# Side-chain replacements in a nanobody against molybdenum cofactor biosynthesis protein B

The target is molybdenum cofactor biosynthesis protein B: MGHLEHKEDAKANKPLNVYVVTLSDTRRENNDESGKYIRERLISFSHNVSGYSIIKDDKDLLEGLVVKICLPDVKLPIDAVIINGGTGVSFKDMTYETLRDIYDKELYGFGELFRSLSYKEIGSSSIMSRASAGIYNGKIIFSVPGSMNAVKLAMENIILGEIGHIYYEISKHLT

The starting nanobody, numbered sequentially along its chain: QVQLQESGGGLVQAGGSLRLSCAASGNRSGLNIMGWYRQAPGKEREFVAAIFRSGETVYADSVKGRFTISRDNAKNTVYLQMNSLKPEDTAVYYCASLIRNYWGQGTQVTVSS

Predicted starting complex, target first:
Amino acid sequence: MGHLEHKEDAKANKPLNVYVVTLSDTRRENNDESGKYIRERLISFSHNVSGYSIIKDDKDLLEGLVVKICLPDVKLPIDAVIINGGTGVSFKDMTYETLRDIYDKELYGFGELFRSLSYKEIGSSSIMSRASAGIYNGKIIFSVPGSMNAVKLAMENIILGEIGHIYYEISKHLT
Amino acid sequence: QVQLQESGGGLVQAGGSLRLSCAASGNRSGLNIMGWYRQAPGKEREFVAAIFRSGETVYADSVKGRFTISRDNAKNTVYLQMNSLKPEDTAVYYCASLIRNYWGQGTQVTVSS
Repeated sequence: MGHLEHKEDAKANKPLNVYVVTLSDTRRENNDESGKYIRERLISFSHNVSGYSIIKDDKDLLEGLVVKICLPDVKLPIDAVIINGGTGVSFKDMTYETLRDIYDKELYGFGELFRSLSYKEIGSSSIMSRASAGIYNGKIIFSVPGSMNAVKLAMENIILGEIGHIYYEISKHLT
Repeated sequence: QVQLQESGGGLVQAGGSLRLSCAASGNRSGLNIMGWYRQAPGKEREFVAAIFRSGETVYADSVKGRFTISRDNAKNTVYLQMNSLKPEDTAVYYCASLIRNYWGQGTQVTVSS
């Protein structure tokens, strides 16, 4: 059967437990507008925001947090992680390199689609946005740029619409 | 590239103790978070404990209070002290790097009644 038929499956519409991570040297909860947007949109789609952290742009901190979130935890199960920040090409932008080493399976189509949609807004500069997504330990990880425009683009055009279907596909052989 | 070698497994009576060691060779970013998994016959591999380079630890509920994970960063070696062993702890124990999924060959732990 086709994947489009599964988007309407009951498992594809299940509320998910999502952890939100902001990578920033400067943001705090009271001024993390991008992180707030992600959390509010998840709630509006009937998902649970099971955690939220702001961490500095640091490879070891991101590695530690992502692995810890994705370990088994019966008290606070996590289905997906959405990370914003650190996706540019500067020396300090290390999110993709960090996550590439973590992913069991990378969803290359996410980055491709994100940059295609971003091209319509910012033109060829979209090639510098290293958004990615993948699967780790049965959990979905999305990584997007930290700007409000990038977060809105990813959430509204890709993540909110596909997260349930991706969850269904990665979990259907584990039950 | 990282190679992981476990040691210290064996046969022990219920209530006894064992200490497992895992020596890592090769040094890449994949050694930041190390841990132990176990697999009993006919069961899926399950998480036991993890330790960060910083010393922070995480334990599965089934082993909390009985097992202690530790590491010696200078030797790139991780240890699992297993106390108050139960027959249910019988399994092959694997050392792992939780980044890039490097695995050791495993060491058998058998706990007899």

All structures and binding changes described here are computational predictions, not experimental observations.

## Round 1: Val58His and Asn101His

In the starting binder, Val58 of CDR2 rests against the target's Leu71, and Asn101 of CDR3 hydrogen-bonds to the target's Asp104. With histidine at both positions, predicted binding is improved, and this design becomes the parent for the next round.

His58 touches target Lys68 as well as Leu71. His101 hydrogen-bonds to the target backbone at Ile102 and Tyr103 and lies against Tyr136, while binder Ile99 loses touch with Ile102. The rings may help by covering more surface, but neither replacement can be credited alone.

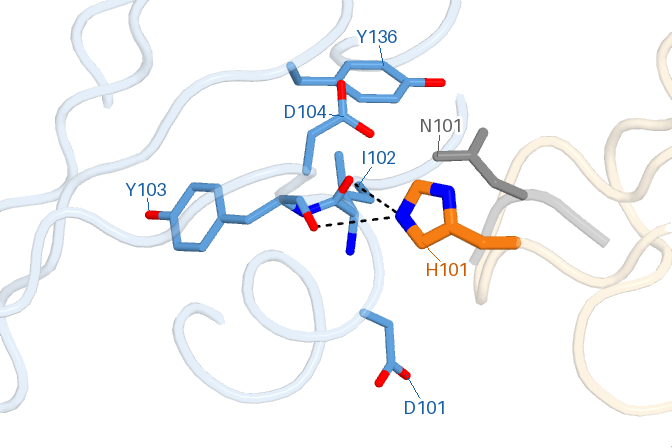
Asn101His near target Ile102, Tyr103, Asp104 and Tyr136, with the old side chain gray, the new one orange and target residues blue. The close-ups each come from a single predicted structure, whose polar contacts are dashed; the text goes by what most predictions agree on, which may be fewer bonds.

## Round 2: Arg100Lys

The binder's Arg100, in CDR3, lies against target Asp101, joined to it by a salt bridge and a hydrogen bond between backbones. Lysine is predicted to be tolerated, leaving binding about unchanged, and the parent keeps arginine.

Lys100 preserves the packing and backbone bond without the salt bridge, and binder Ile99 regains target Ile102. A long, positive side chain may suffice here even without close ion pairing.

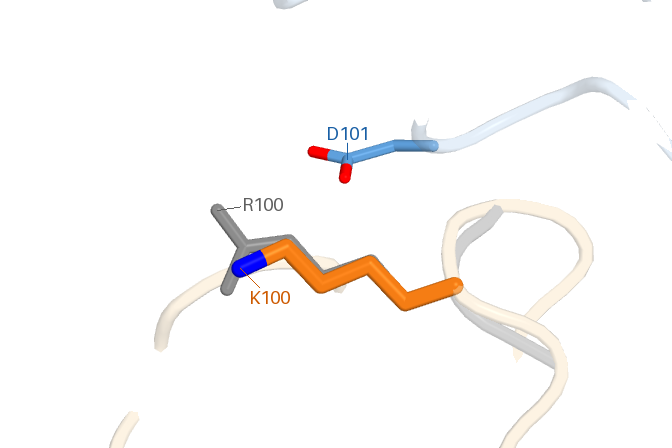
Arg100Lys beside target Asp101.

## Round 3: Arg100Glu

Glutamate replaces the same arginine, reversing the charge that faces target Asp101. The variant comes out far behind in the prediction and is dropped.

No reliable bound arrangement emerges, so its contacts are unknown. Repulsion between the carboxylates is a plausible cause.

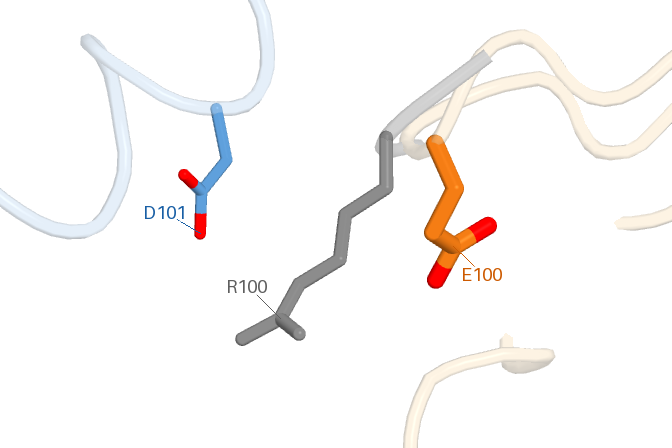
Arg100Glu with target Asp101.

## Round 4: Ile99Lys

Ile99 of the binder's CDR3 sits against target Glu63, Val67 and Asp101. Lysine in its place is predicted to impair binding, so isoleucine stays.

Lys99 forms a salt bridge with Asp101 but leaves Glu63 and Val67, and binder Arg100 loses its packing and backbone bond to Asp101. The new ion pair apparently cannot repay the loss of nonpolar contact and the disturbance next door.

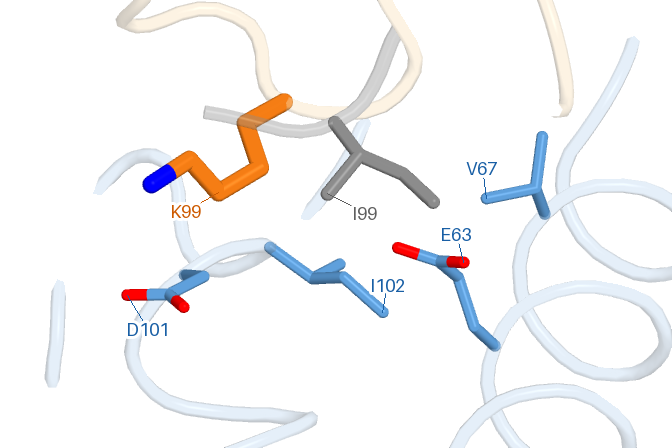
Ile99Lys among target Glu63, Val67, Asp101 and Ile102.

## Round 5: Arg100Thr

Threonine takes the place of binder Arg100, the salt-bridge partner of target Asp101. Predicted binding is reduced, and the parent stands.

Thr100 only grazes Asp101. Short and neutral, it probably lacks both the reach and the attraction of arginine or lysine, while avoiding the repulsion expected of glutamate.

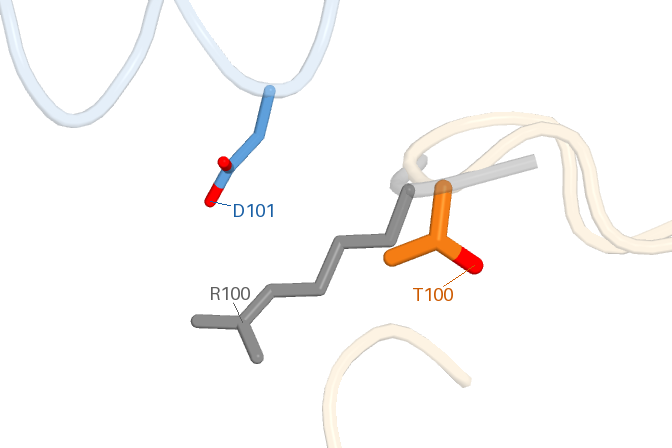
Arg100Thr next to target Asp101.

## Round 6: Ile99Asp

Binder Ile99, which touches target Glu63, Val67 and Asp101, becomes aspartate. This is predicted to be severely damaging and is not kept.

The binder cannot be placed on the target with confidence. Aspartate would remove nonpolar surface from Val67 and set a negative charge between acidic residues, which may explain why it fares worse than lysine.

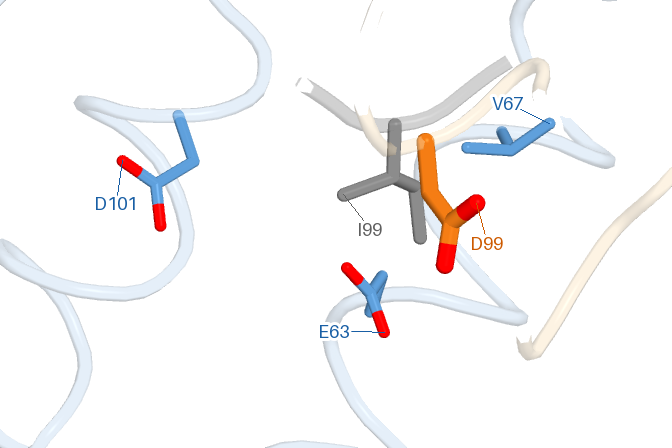
Ile99Asp with target Glu63, Val67 and Asp101.

## Round 7: Phe52His and Leu98Tyr

In the parent, Phe52 of CDR2 covers target Gly64 and Lys68, while Leu98 of CDR3 touches target Val67 and makes a backbone hydrogen bond to Tyr136. With histidine and tyrosine respectively, the design comes out behind in the prediction and is set aside.

His52 moves to target Asp60 and hydrogen-bonds to Glu63; Tyr98 keeps the backbone bond but meets Leu71 instead of Val67. Binder Arg53 gains a salt bridge to Asp60, whereas binder Arg100 and His101 lose bonds to the target backbone. The added polar contacts may not compensate for the rearrangement, though the replacements cannot be judged separately.

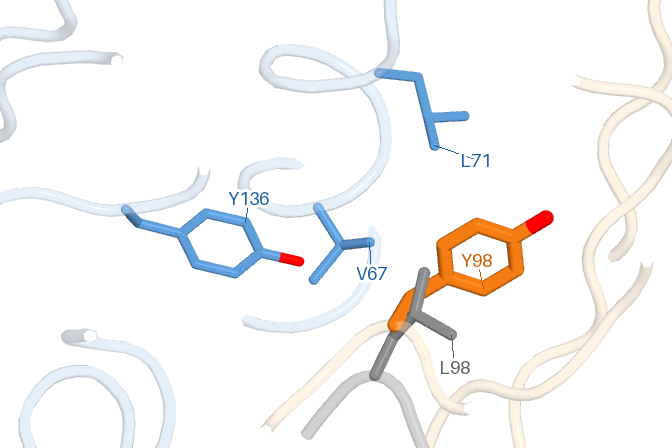
Leu98Tyr near target Val67, Leu71 and Tyr136.

## Round 8: Asn32Met and Glu56Leu

Asn32 of the binder's CDR1 brushes target Asp60 and Glu63, and Glu56 of CDR2 forms a salt bridge with target Lys68. Changing them to methionine and leucine is predicted to impair binding greatly, and neither is retained.

The modelled complex is too uncertain to interpret. Leucine cannot pair with a charge, and both new side chains seem ill suited to this charged surface.

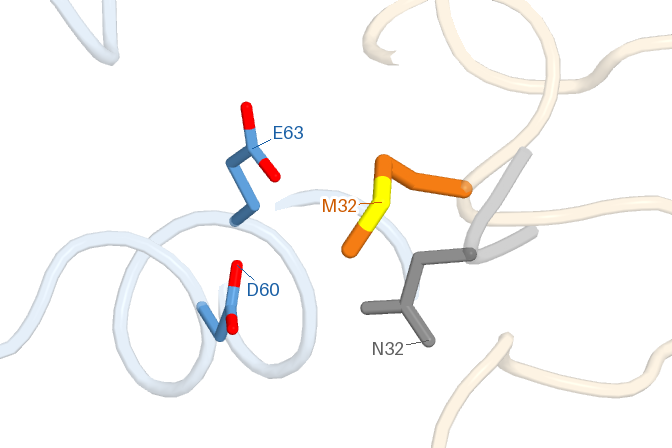
Asn32Met with target Asp60 and Glu63.

## Round 9: Ile33Glu

Ile33, in the binder's CDR1, makes a nonpolar contact with target Val67. Glutamate here is predicted to be highly advantageous, and the variant becomes the parent.

Glu33 lies against Val67 and target Glu63, bringing like charges close. Binder Phe47, Phe52 and Arg53 gain packing with target Asp73, Val67 and Asp60 respectively, while binder Arg100 and His101 lose bonds to the target backbone. The binder may settle into a better overall fit, but the contacts do not explain so large a gain.

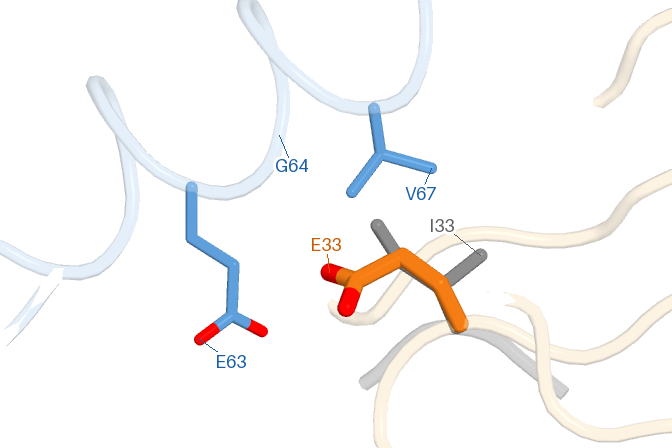
Ile33Glu beside target Glu63, Gly64 and Val67.

## Round 10: Glu56Gln and Leu98Trp

Glutamine replaces binder Glu56, the partner of target Lys68, and tryptophan replaces Leu98, which meets target Val67 and Tyr136. Predicted binding is sharply reduced, leaving the parent as it was.

No trustworthy structure of the complex results. Loss of the salt bridge, crowding by the large indole ring, or both could be responsible.

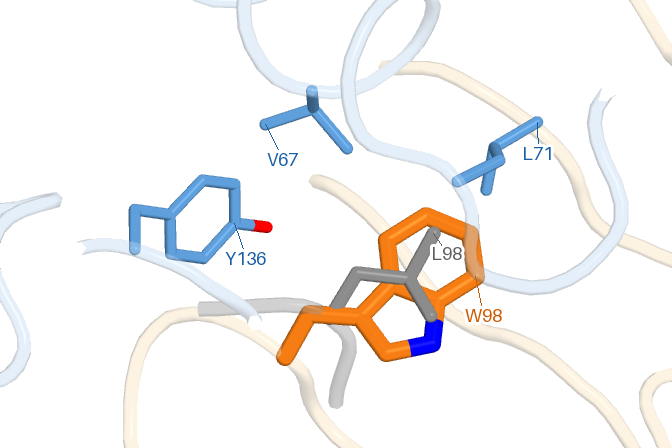
Leu98Trp laid onto the earlier design's pose, with target Val67, Leu71 and Tyr136.

## Round 11: Arg100Leu

Binder Arg100, still salt-bridged to target Asp101, becomes leucine. The design falls far behind in the prediction, so arginine remains.

Leu100 finds no lasting contact with the target. Together with the earlier replacements here, this suggests that nonpolar bulk cannot stand in for a long, positive side chain.

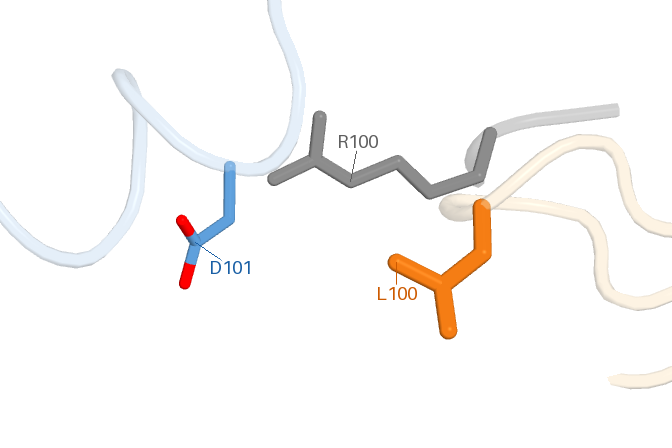
Arg100Leu with target Asp101.

## Round 12: Gly30Phe and Arg53Lys

Gly30 of the binder's CDR1 has no persistent target contact, while Arg53 of CDR2 rests on target Asp60 in a salt bridge. Phenylalanine at 30 with lysine at 53 is predicted to improve binding, and both pass into the parent.

Phe30 reaches target Asp101, and Lys53 preserves the interactions with Asp60. Binder Arg100 gains a hydrogen bond to the Asp101 backbone, while His58 leaves target Lys68. The added aromatic surface is a possible explanation, but neither replacement is tested alone.

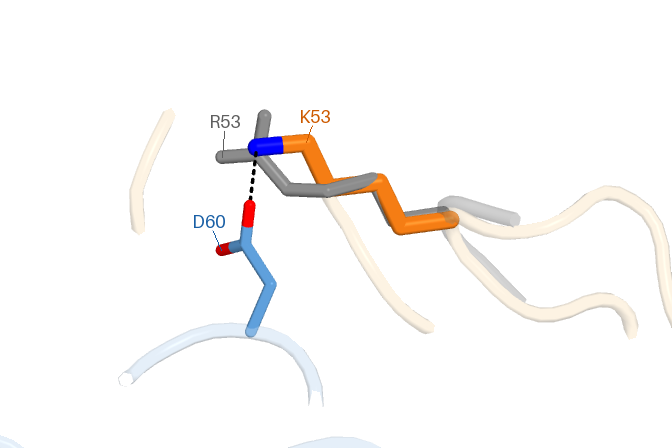
Arg53Lys beside target Asp60.

## Round 13: Glu33Arg

Binder Glu33, lying against target Val67 and the like-charged Glu63, becomes arginine. The replacement is predicted to be very damaging and is discarded.

Arg33 forms salt bridges with target Asp60 and Glu63, bonds to the Asp60 backbone and touches Gly64 and Val67. Meanwhile binder Asn32 loses its hydrogen bond to Glu63, Lys53 its packing with Asp60, and Arg100 its bond to the target backbone. Arginine may compete with its neighbors for partners, so that attractive local contacts come at a cost elsewhere.

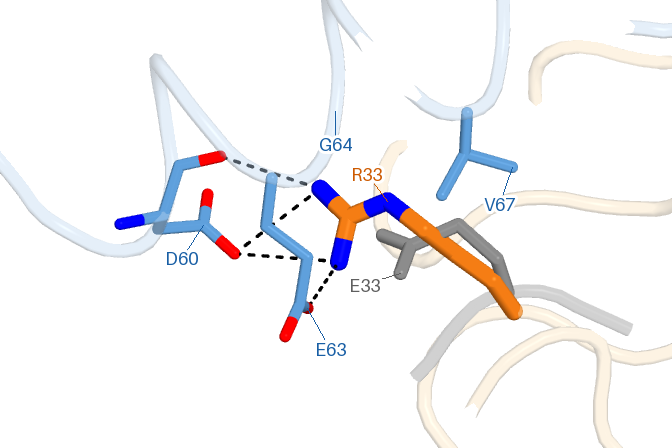
Glu33Arg among target Asp60, Glu63, Gly64 and Val67.

## Round 14: Phe30Tyr and Leu98Ile

Binder Phe30, resting on target Asp101, becomes tyrosine, and Leu98, which meets target Val67 and Tyr136, becomes isoleucine. Predicted binding is much reduced, and the parent carries on.

Tyr30 makes no stable contact. Ile98 keeps the backbone bond to Tyr136, but both it and binder Ile99 lose Val67. The added hydroxyl, the branching nearer the backbone, or both may upset a close fit.

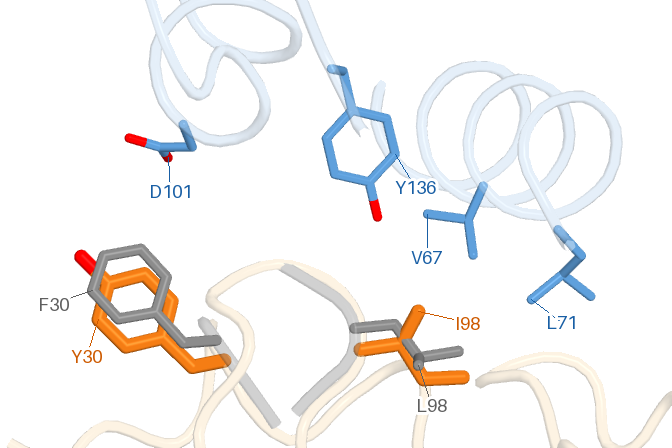
Leu98Ile and Phe30Tyr with target Val67, Leu71, Asp101 and Tyr136.

## Round 15: Glu33Asn and Leu98Val

The binder's Glu33 and Leu98 both touch target Val67, and they also meet Glu63 and Tyr136 respectively. With asparagine and valine in their places, the variant comes out well behind in the prediction and is dropped.

Asn33 leaves Val67 and hydrogen-bonds to Glu63, while binder Asn32 loses its own bond to that residue. Val98 keeps leucine's contacts. Shorter side chains may cover Val67 less fully, although the contacts only partly account for such a large loss.

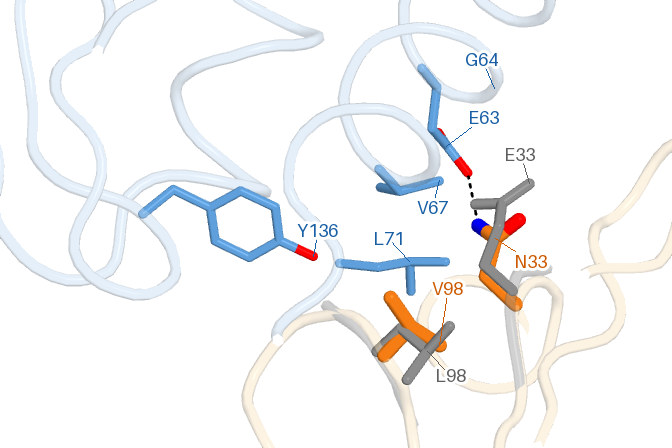
Leu98Val and Glu33Asn near target Glu63, Val67, Leu71 and Tyr136.

## Round 16: Ser29Arg and Glu33Ile

Ser29 of the binder's CDR1, in faint contact with target Glu63, becomes arginine, and Glu33, against Glu63 and Val67, reverts to isoleucine. The pair is predicted to impair binding severely and is not adopted.

Arg29 forms a salt bridge with target Asp101 but approaches the target's own positive Lys59 and Arg100. Ile33 still touches Glu63 and Val67, while binder Lys53 and Ile99 lose some packing. Round 9 suggests that the reversion is costly, and repulsion around Arg29 may add to that cost.

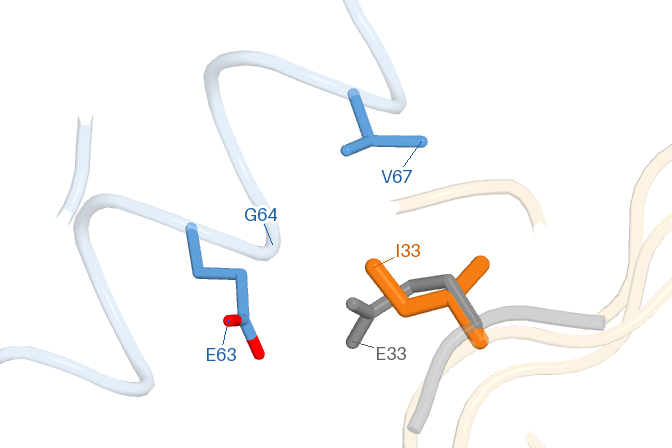
Glu33Ile beside target Glu63, Gly64 and Val67.

## Round 17: Ile99Asn and Arg100Val

Binder Ile99 now touches target Glu63, Val67, Asp101 and Ile102, and binder Arg100 holds Asp101 by a salt bridge and a hydrogen bond. Replacing them with asparagine and valine is predicted to be strongly damaging, so both stay as they were.

Asn99 keeps only Glu63, to which it hydrogen-bonds, and Val100 scarcely reaches Asp101. The salt bridge from binder Asp61 to target Lys75 also disappears. The result fits the earlier signs that position 99 favors a nonpolar side chain and position 100 a positive one.

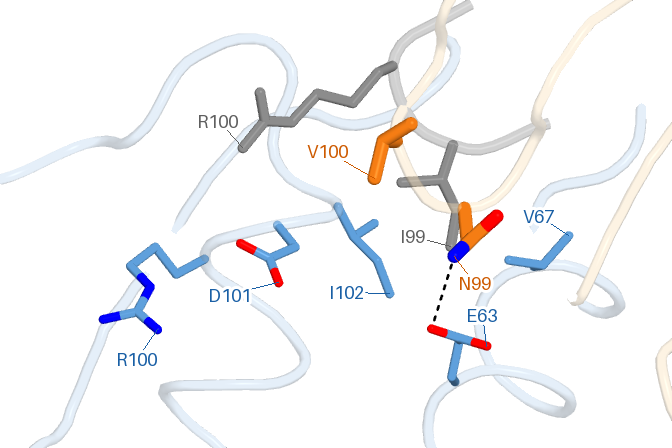
Ile99Asn and Arg100Val with the target's Glu63, Val67, Arg100, Asp101 and Ile102.

## Round 18: His101Ile

In this parent, His101 hydrogen-bonds to target Asp104 and Asn137. Isoleucine puts the design far behind in the prediction, and histidine is retained.

Ile101 has no consistent partner, binder Ile99 loses target Val67, and binder Arg100 loses its salt bridge to Asp101. Hydrogen bonding from position 101 probably helps hold the neighboring CDR3 residues in place.

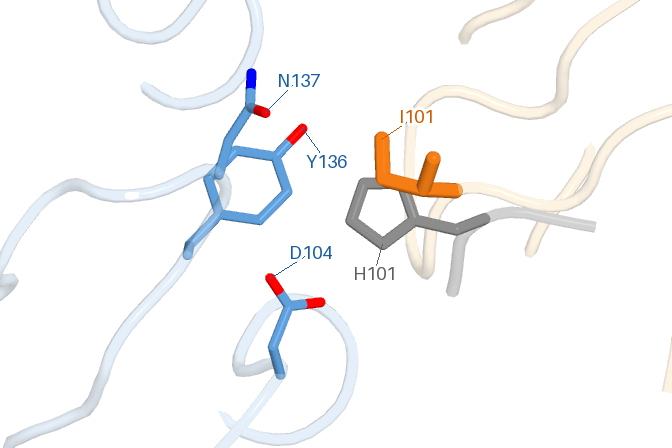
His101Ile near target Asp104, Tyr136 and Asn137.

## The design with Gly30Phe, Ile33Glu, Arg53Lys, Val58His and Asn101His

The best design combines the replacements of rounds 1, 9 and 12. It comes out far ahead of the starting nanobody in the prediction, and its interface is modelled with confidence.

Its sequence is: QVQLQESGGGLVQAGGSLRLSCAASGNRSFLNEMGWYRQAPGKEREFVAAIFKSGETHYADSVKGRFTISRDNAKNTVYLQMNSLKPEDTAVYYCASLIRHYWGQGTQVTVSS

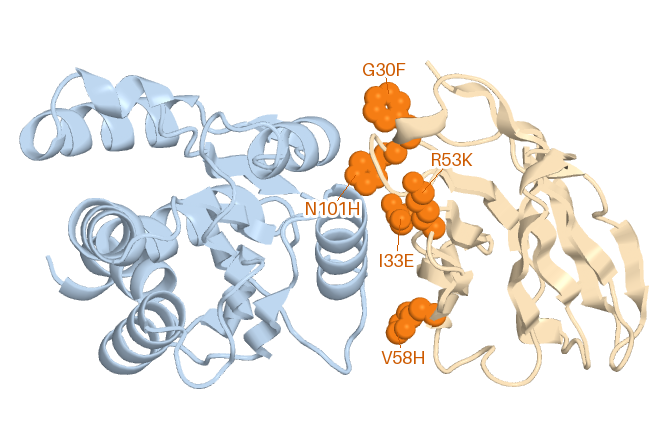
The whole final complex, with the target pale blue, the binder pale orange and side chains that differ from the start as orange spheres.

## What this target wants from a binder

The predictions favor a binder that covers the target's nonpolar Val67 and Leu71 and complements the charges around them. Binder Phe47, Ala50, Phe52 and His58 cover Leu71, while Phe52, Leu98 and Ile99 meet Val67. Isoleucine is preferred to charged residues at 99. Leucine appears the safest choice at 98, although its alternatives are tested only alongside other replacements.

Around this patch, the favored binder has a long, positive side chain at 100 for target Asp101 and a hydrogen-bonding one at 101, such as histidine, for target Asp104 and Asn137. The best design also pairs its Lys53, Glu56 and Asp61 with target Asp60, Lys68 and Lys75, bonds Asn32 to target Glu63 and rests Phe30 on target Asp101, though these contributions are not isolated. At binder position 33, glutamate is strongly favored over isoleucine and arginine despite its acidic neighbor.

The predictions argue against acidic, short or nonpolar residues at binder position 100, against charge at 99, and against giving up hydrogen bonding at 101. They also discourage adding a salt bridge at the expense of contacts that neighboring residues already make.